Mutating a minibinder against a DUF1694 domain-containing protein

The starting design was an 84-residue minibinder that laid its fourth strand alongside a strand of the target, a DUF1694 domain-containing protein, and rested its first helix on the neighboring surface.

Starting design: MKKKEKEVKRIFDITIYYRLEDGEEILPELTIIIKSPKDADIDEPFQLIMELVEDLVNEYAEKRGIEPPDVSFELDYSQEEIED

Target: MSEEKLKEVLKQGVYGSPEIRPDERRLFLSTLRERVHLALTNRQVREQGMYREANEMMSKSGLKMYLNGALNYPAYSNYVQAANKNGVPFTIVNDGKDSPVGLVLASDYAVEKEHIFIEDELYNRDMK

Predicted structure:
Amino acid sequence: MSEEKLKEVLKQGVYGSPEIRPDERRLFLSTLRERVHLALTNRQVREQGMYREANEMMSKSGLKMYLNGALNYPAYSNYVQAANKNGVPFTIVNDGKDSPVGLVLASDYAVEKEHIFIEDELYNRDMK
Amino acid sequence: MKKKEKEVKRIFDITIYYRLEDGEEILPELTIIIKSPKDADIDEPFQLIMELVEDLVNEYAEKRGIEPPDVSFELDYSQEEIED
Repeated sequence: MSEEKLKEVLKQGVYGSPEIRPDERRLFLSTLRERVHLALTNRQVREQGMYREANEMMSKSGLKMYLNGALNYPAYSNYVQAANKNGVPFTIVNDGKDSPVGLVLASDYAVEKEHIFIEDELYNRDMK
Repeated sequence: MKKKEKEVKRIFDITIYYRLEDGEEILPELTIIIKSPKDADIDEPFQLIMELVEDLVNEYAEKRGIEPPDVSFELDYSQEEIED
């Protein structure tokens, strides 16, 4: 055992299993709800401009951005540029499954924020 | 700001994988490193990398006899400041 088997065991034992709660991880673009500071739906990401809450949050340290790879790059390019300017690492996830969430800003530890969405008209179209 | 942060090493880590019904994955990995000024516009190189990823996903699916919706990828971006 010298390769991916060792990596897999260490990931599951030290950082928690990435396979735990697969439906939740698919919804939140590979991360867990408990780690999320802010989530935007696909329509919110496609909206012209940038949600102010996301832009303000990118100046905070310790966050990583997760993007729905089903979106075309022009839809989230402003968020990528903002992450670049703020030094925020990001991951683009294309899992072949359709999630209504287009962007997540999260830490690598639980924060348990009660309200992570911006429940405007676009949110309602994607989530209800 | 300009003094020591003139360039960054931009690291694109790409994992292409597929999921079986039992959760097993087969994962080729690719790393692309681009050096550019910290304030450079990354729009064009990012677009080209995303096109490359899409092409690789399709090629791996075809070579393995896997339907395209069953092939996944993750692209992880990070950057490192380059010291003198």

Binder F73, L75 and Y77 paired backbone to backbone with target N94, I92 and F90, respectively. From the binder's helix, F46 reached into a hydrophobic patch formed by target Y73, V80, F90 and I92, with binder D43, Q47 and M50 around it. Binder R10 hydrogen-bonded to target N84. All structures and binding changes described here are computational predictions, not experimental observations.

1. The first candidate, D41S/F46Q/F73H, had a strongly negative predicted effect. No reliable binding pose emerged. Both phenylalanines had lain against target I92, so making them more polar plausibly weakened the hydrophobic center, though the mutations were not tested separately.

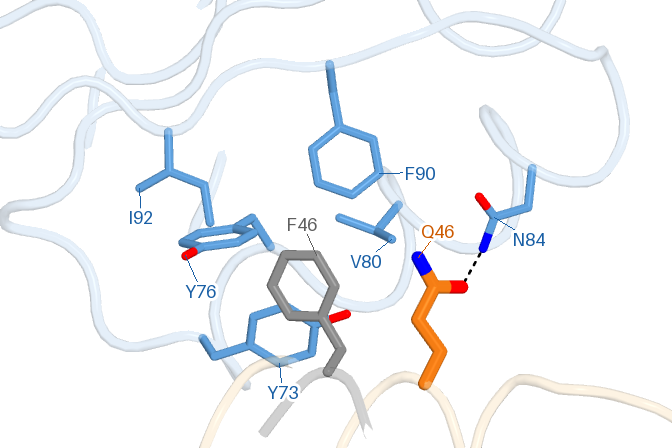
F46Q among target Y73, Y76, V80, N84, F90 and I92, with the old side chain gray, the new one orange and target residues blue. The close-ups each come from a single predicted structure, whose polar contacts are dashed; the discussion ignores those that don't recur across predictions.

2. With M50L, predicted affinity was essentially unchanged. The methionine had leaned on target I92; the leucine met target Y73 instead, while binder L75 picked up packing against I92. This looked like an even exchange of nonpolar contacts, and the starting design was retained.

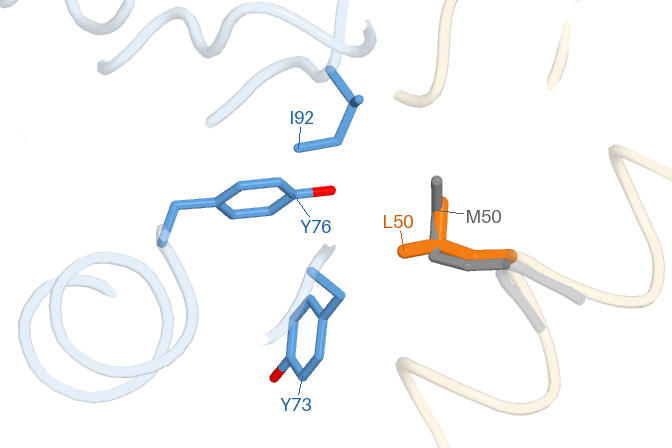
M50L beside target Y73, Y76 and I92.

3. I26K/F46L/S72V sent computed binding sharply up and became the best design so far. Binder L46 touched the same patch as the phenylalanine, while binder I42 gained contact with target V80 and F90, and binder R19 with target R26. Perhaps the smaller leucine let the adjoining loop settle closer. Binder V72 stayed against target D95 without the serine's hydrogen bond, and position 26 made no lasting contact. The gain belonged to the combination.

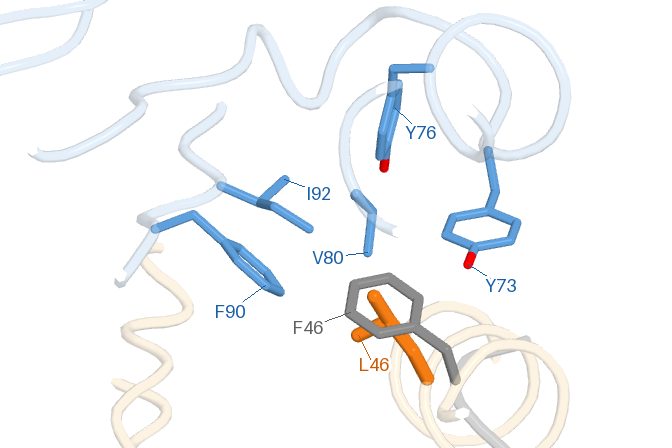
F46L among target Y73, Y76, V80, F90 and I92.

4. The predicted effect of L46E/E74D/L75F was about neutral, and the candidate was not kept. The binder took a different pose, in which none of these positions held on to the target and the backbone pairing with target I92 was gone. The result therefore gave no evidence that the hydrophobic patch could accept a glutamate.

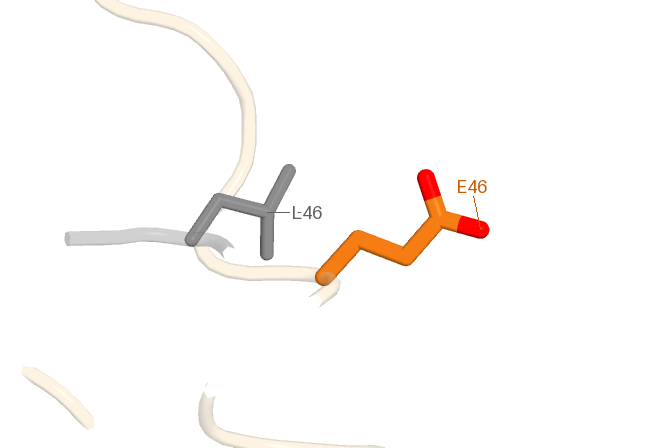
L46E with the old binder laid onto the new pose and no target residue near enough to draw.

5. L46Y/D76S/Y77E was computed to be highly unfavorable. The binder could no longer be placed with confidence. The mutations put a bulky, hydroxyl-bearing ring where leucine had fitted, removed the charge that had paired with target K64, and replaced the tyrosine lying on target F90 with an acid. Any of these could have contributed.

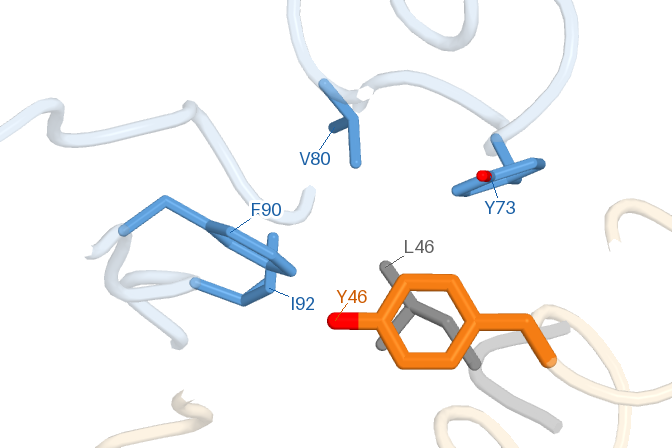
L46Y with target Y73, V80, F90 and I92.

6. Predicted affinity fell with R10N/M50L/F73Y. Binder N10 lacked the arginine's hydrogen bond to target N84, and the backbone of binder A40 let go of N84 too, although binder Y77 and Q79 gained contacts there. Binder L50 touched target Y73 and I92, while the new tyrosine kept its pairing with target N94 but left I92. Since M50L alone had been neutral, suspicion fell on the other mutations.

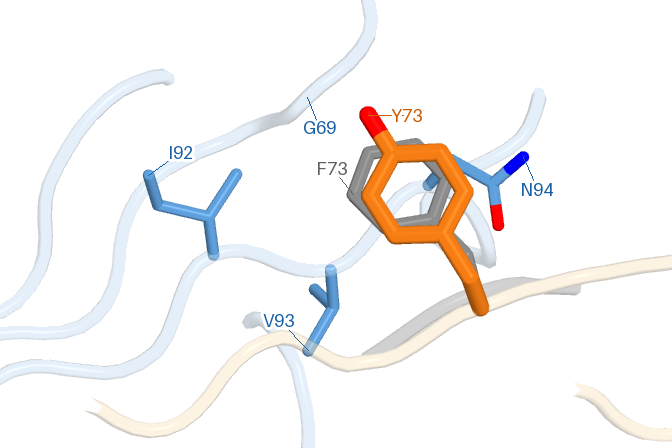
Binder F73Y beside target G69, I92, V93 and N94.

7. With E24Y/F73Y/D76T the modelled interface improved, giving a new best design so far. On the binder's second strand, Y24 packed against target D95 and hydrogen-bonded to it, where the like-charged glutamate had made no stable contact. Binder T76 gave up the salt bridge to target K64 but kept the hydrogen bond to T91, and threonine generally suits a strand. Binder Y73 again left target I92, and binder Y77 gained packing on target N84. The new D95 contact was a plausible contributor, but was not isolated.

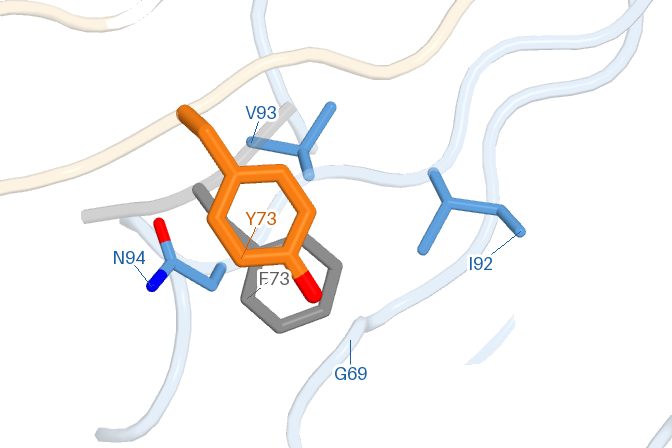
Binder F73Y with target G69, I92, V93 and N94 around it.

8. The single mutation R10D drove computed binding far down. The pose shifted, target N84 lost its hydrogen bonds to binder residues 10 and 40, and binder Y24 lost its bond to target D95. A long hydrogen-bond donor had become a short acceptor, suggesting that the arginine's reach or charge helped hold the whole binder in position.

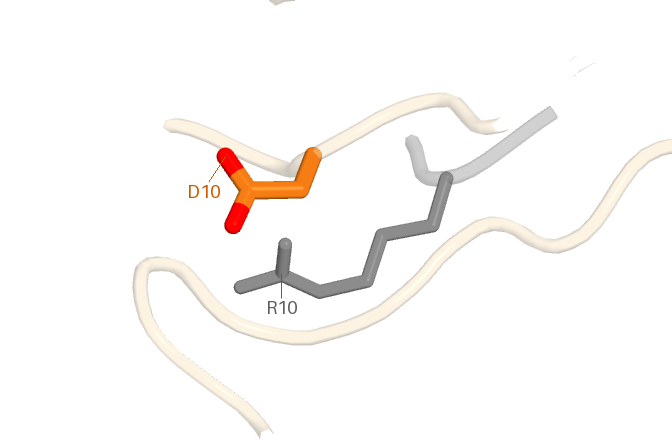
R10D with the old binder superposed on the new pose and no target residue within drawing range.

9. P69K had a positive predicted effect and was carried forward. The proline in this binder loop had made no persistent contact, and the lysine only grazed target K97, a residue of like charge. The contacts did not explain the gain; a more flexible loop leading into the pairing strand was one possibility.

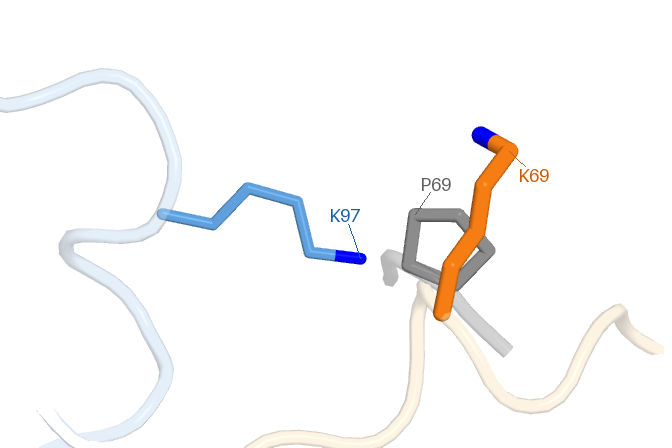
P69K near target K97.

10. Q47I/Y73F/S78M left computed binding about level and was set aside. Binder I47 rested on target Y73 as the glutamine had, and M78, like the serine, only brushed target P89. Binder F73 and L75 gained packing on target I92, while binder E74 lost its contact with T91. Extra nonpolar contact brought no evident net benefit here.

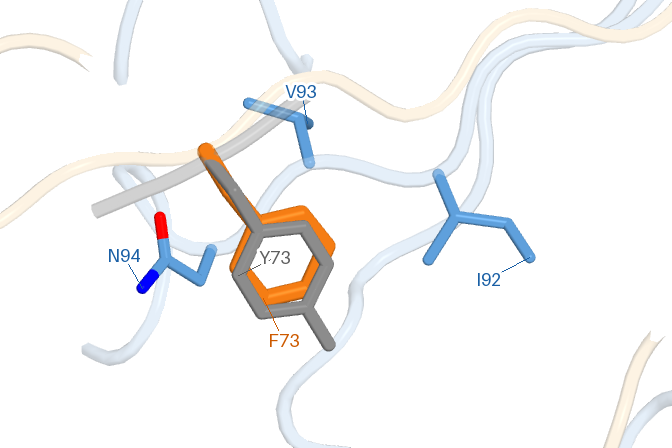
Binder Y73F beside target I92, V93 and N94.

11. For M1L/V57I/E74I, predicted affinity hardly moved, so the best design so far stood. Binder positions 1 and 57 stayed out of the interface, and I74 only skimmed target T91 and I92. Binder Y24 released target D95, while binder R19 traded its salt bridge with D95 for hydrogen bonds to the backbone of target D95 and G96, which may have compensated.

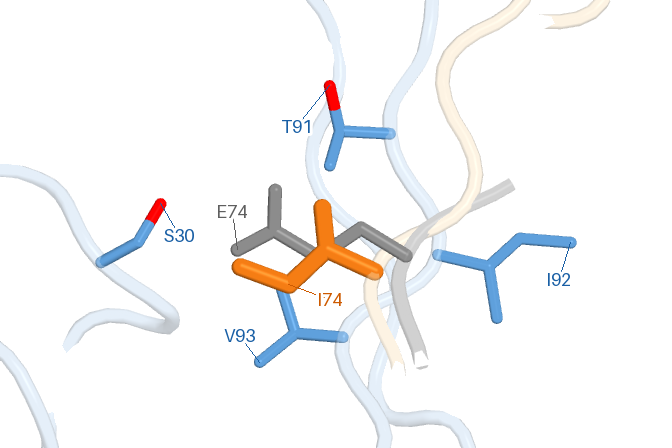
E74I near target S30, T91, I92 and V93.

12. The modelled interface deteriorated greatly with R10Y/Q47N/V71A. Binder Y10 scarcely reached target N84, and binder A40 lost its bond there, echoing the earlier replacements of the arginine. Binder L46 also came away from target V80, although new hydrogen bonds formed to target Q81 and N84. Because N47 and A71 kept their predecessors' contacts, losing R10 was the likeliest cause.

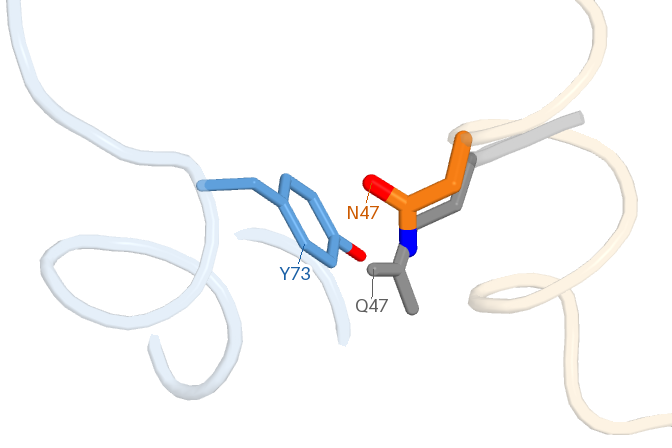
Q47N next to target Y73.

13. Q47V/Y73L/E74I was computed to be unfavorable. Binder V47 still met target Y73, and binder L73 still paired with target N94, but I74 had little hold on target T91. Farther off, binder Y24 and Y77 lost their packing on target D95 and N84. E74I had appeared in a neutral candidate, so removal of the ring at binder position 73 was a reasonable, unproven suspect.

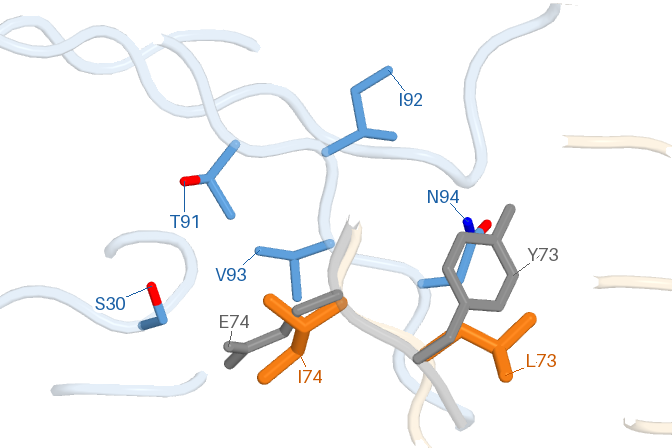
Binder Y73L and E74I with target S30, T91, I92, V93 and N94.

14. With L46R/Q47F/L75R, predicted affinity fell steeply. No dependable pose was found. Leucines at the hydrophobic patch and opposite target I92 had both become arginines, and the cost of burying such large, charged groups probably worked against the original arrangement.

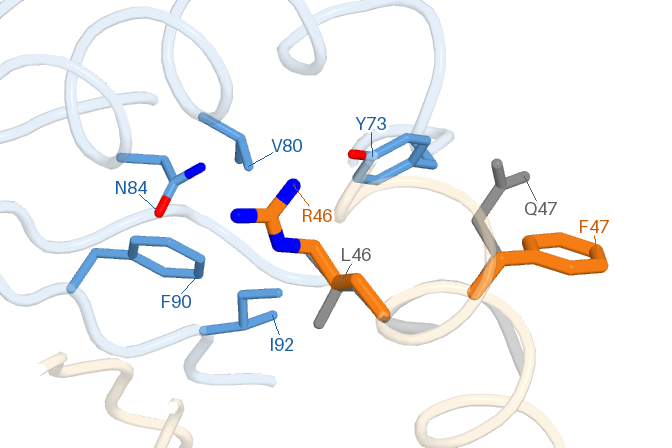
L46R and Q47F, laid onto the earlier design's pose, with target Y73, V80, N84, F90 and I92.

15. R19Y/I42E/Q47E had a large negative predicted effect. Binder I42 had covered target V80, N84 and F90, whereas the glutamate retained only the polar N84. Binder Y19 lay against target R26 in place of the salt bridge to D95, and E47 nearly lost target Y73. The pose shifted, and new contacts with target Y15 and G16 apparently could not make up for these losses or for the broken bond from binder R10 to N84.

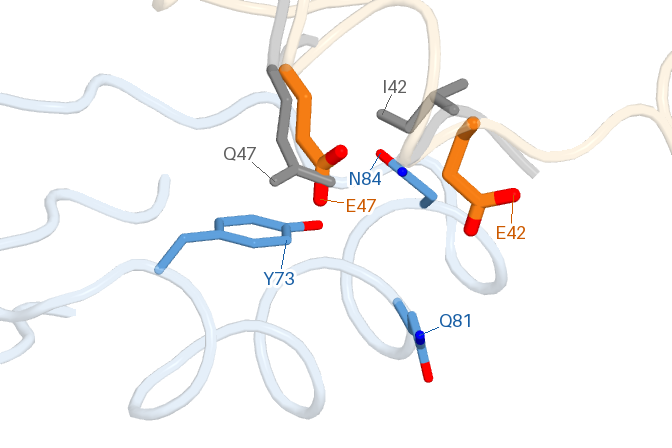
I42E and Q47E with target Y73, Q81 and N84, the old binder laid onto the new pose.

16. Computed binding went down for Y24F/K69L/Y77E. Without the hydroxyl, binder F24 had no hydrogen bond to target D95 and hardly touched it. Binder E77 preserved the pairing with target F90 but lost the tyrosine's contacts with N84, and binder I42 and L46 each lost part of their packing. Gains elsewhere, including binder L69 against target K97, seemed insufficient to offset this.

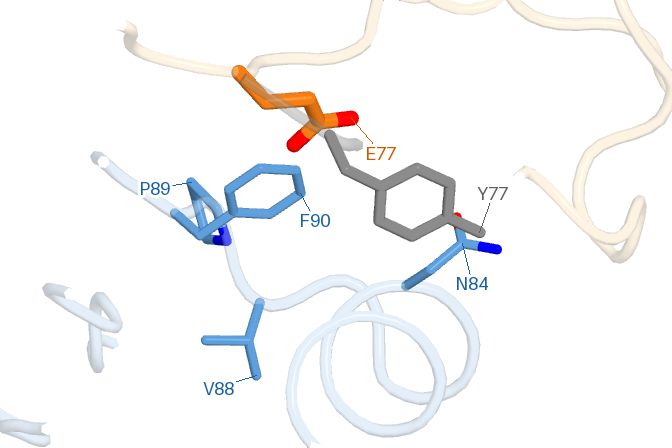
Y77E beside target N84, V88, P89 and F90.

17. M50L, now made on the best design so far, was computed to be neutral and was not adopted. The leucine kept target I92 but lost target Y73, while the binder's own Y73 gained contact with I92. Either nonpolar side chain appeared adequate at this edge of the patch.

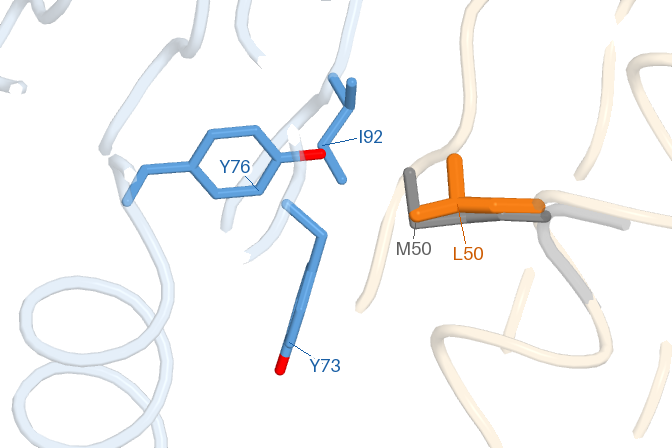
M50L with target Y73, Y76 and I92.

18. With Y73W/L75G/S78A, the modelled interface deteriorated. The backbone pairing survived and binder W73 reached target I92, but binder M50 lost I92 and binder Y24 lost target D95. Binder position 78 remained peripheral. Glycine tends to destabilize strands, which offered one explanation; the bulk of tryptophan offered another.

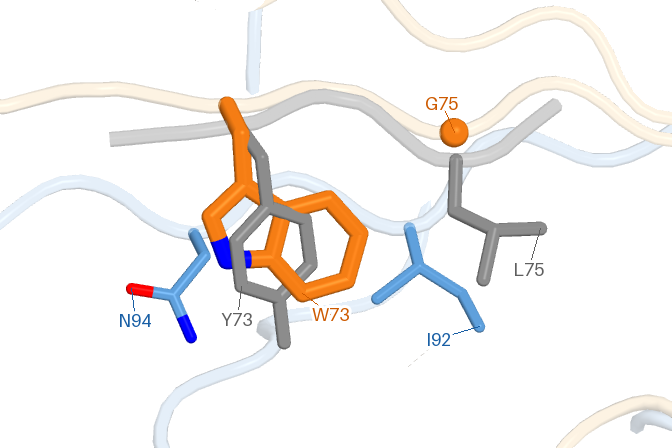
Binder Y73W and L75G beside target I92 and N94.

19. Y24I/L46F/Y77H made predicted affinity fall a long way. Binder I24 did not engage target D95, and H77 held target F90 but not N84. Binder F46 remained in the patch, touching target Y76 in place of V80. Losing the hydrogen bonds of both tyrosines while enlarging the central side chain may have had a cumulative cost.

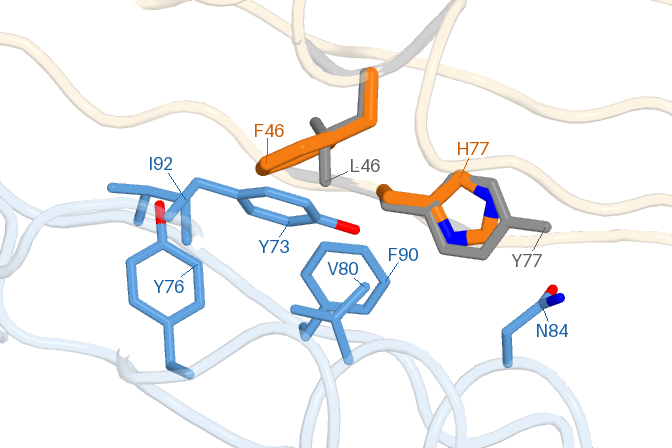
L46F and Y77H among target Y73, Y76, V80, N84, F90 and I92.

The best design overall was candidate 9, which carried E24Y/I26K/F46L/P69K/S72V/F73Y/D76T. Its interface was confidently modelled, and its computed binding was far above that of the start.

Final design: MKKKEKEVKRIFDITIYYRLEDGYEKLPELTIIIKSPKDADIDEPLQLIMELVEDLVNEYAEKRGIEPKDVVYELTYSQEEIED

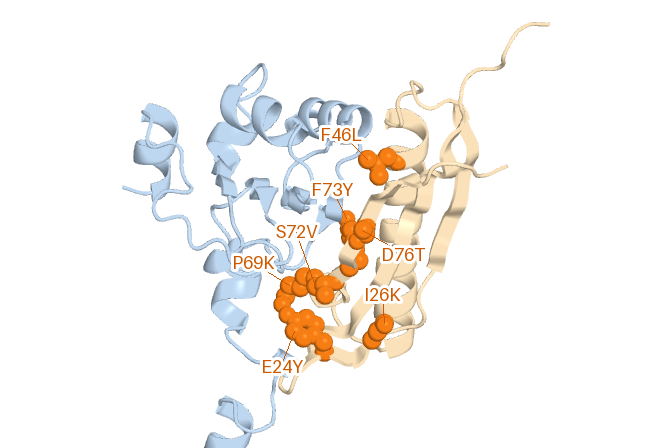
The final complex, with the target pale blue, the binder pale orange and side chains that differ from the start as orange spheres.

The predictions favored a binder that paired a strand with target F90, I92 and N94 and covered the adjacent hydrophobic patch. On that binder strand, they favored tyrosine or phenylalanine at 73, leucine at 75 and a tyrosine at 77 able to reach target N84. Over the patch, they favored aliphatic side chains, binder I42 and L46, with methionine or leucine at 50. Most of these preferences were inferred from combined mutations.

Around that center, single mutations supported arginine over aspartate at binder position 10, facing target N84, and lysine over proline at 69. Binder R19 and Y24 supplied a positive charge and a hydroxyl to target D95, although one candidate lost those contacts without predicted cost. The changes to avoid, as far as the predictions went, were replacing binder R10 or Y77, putting glycine in the pairing strand, and introducing polar or charged side chains at binder positions 42, 46 and 75.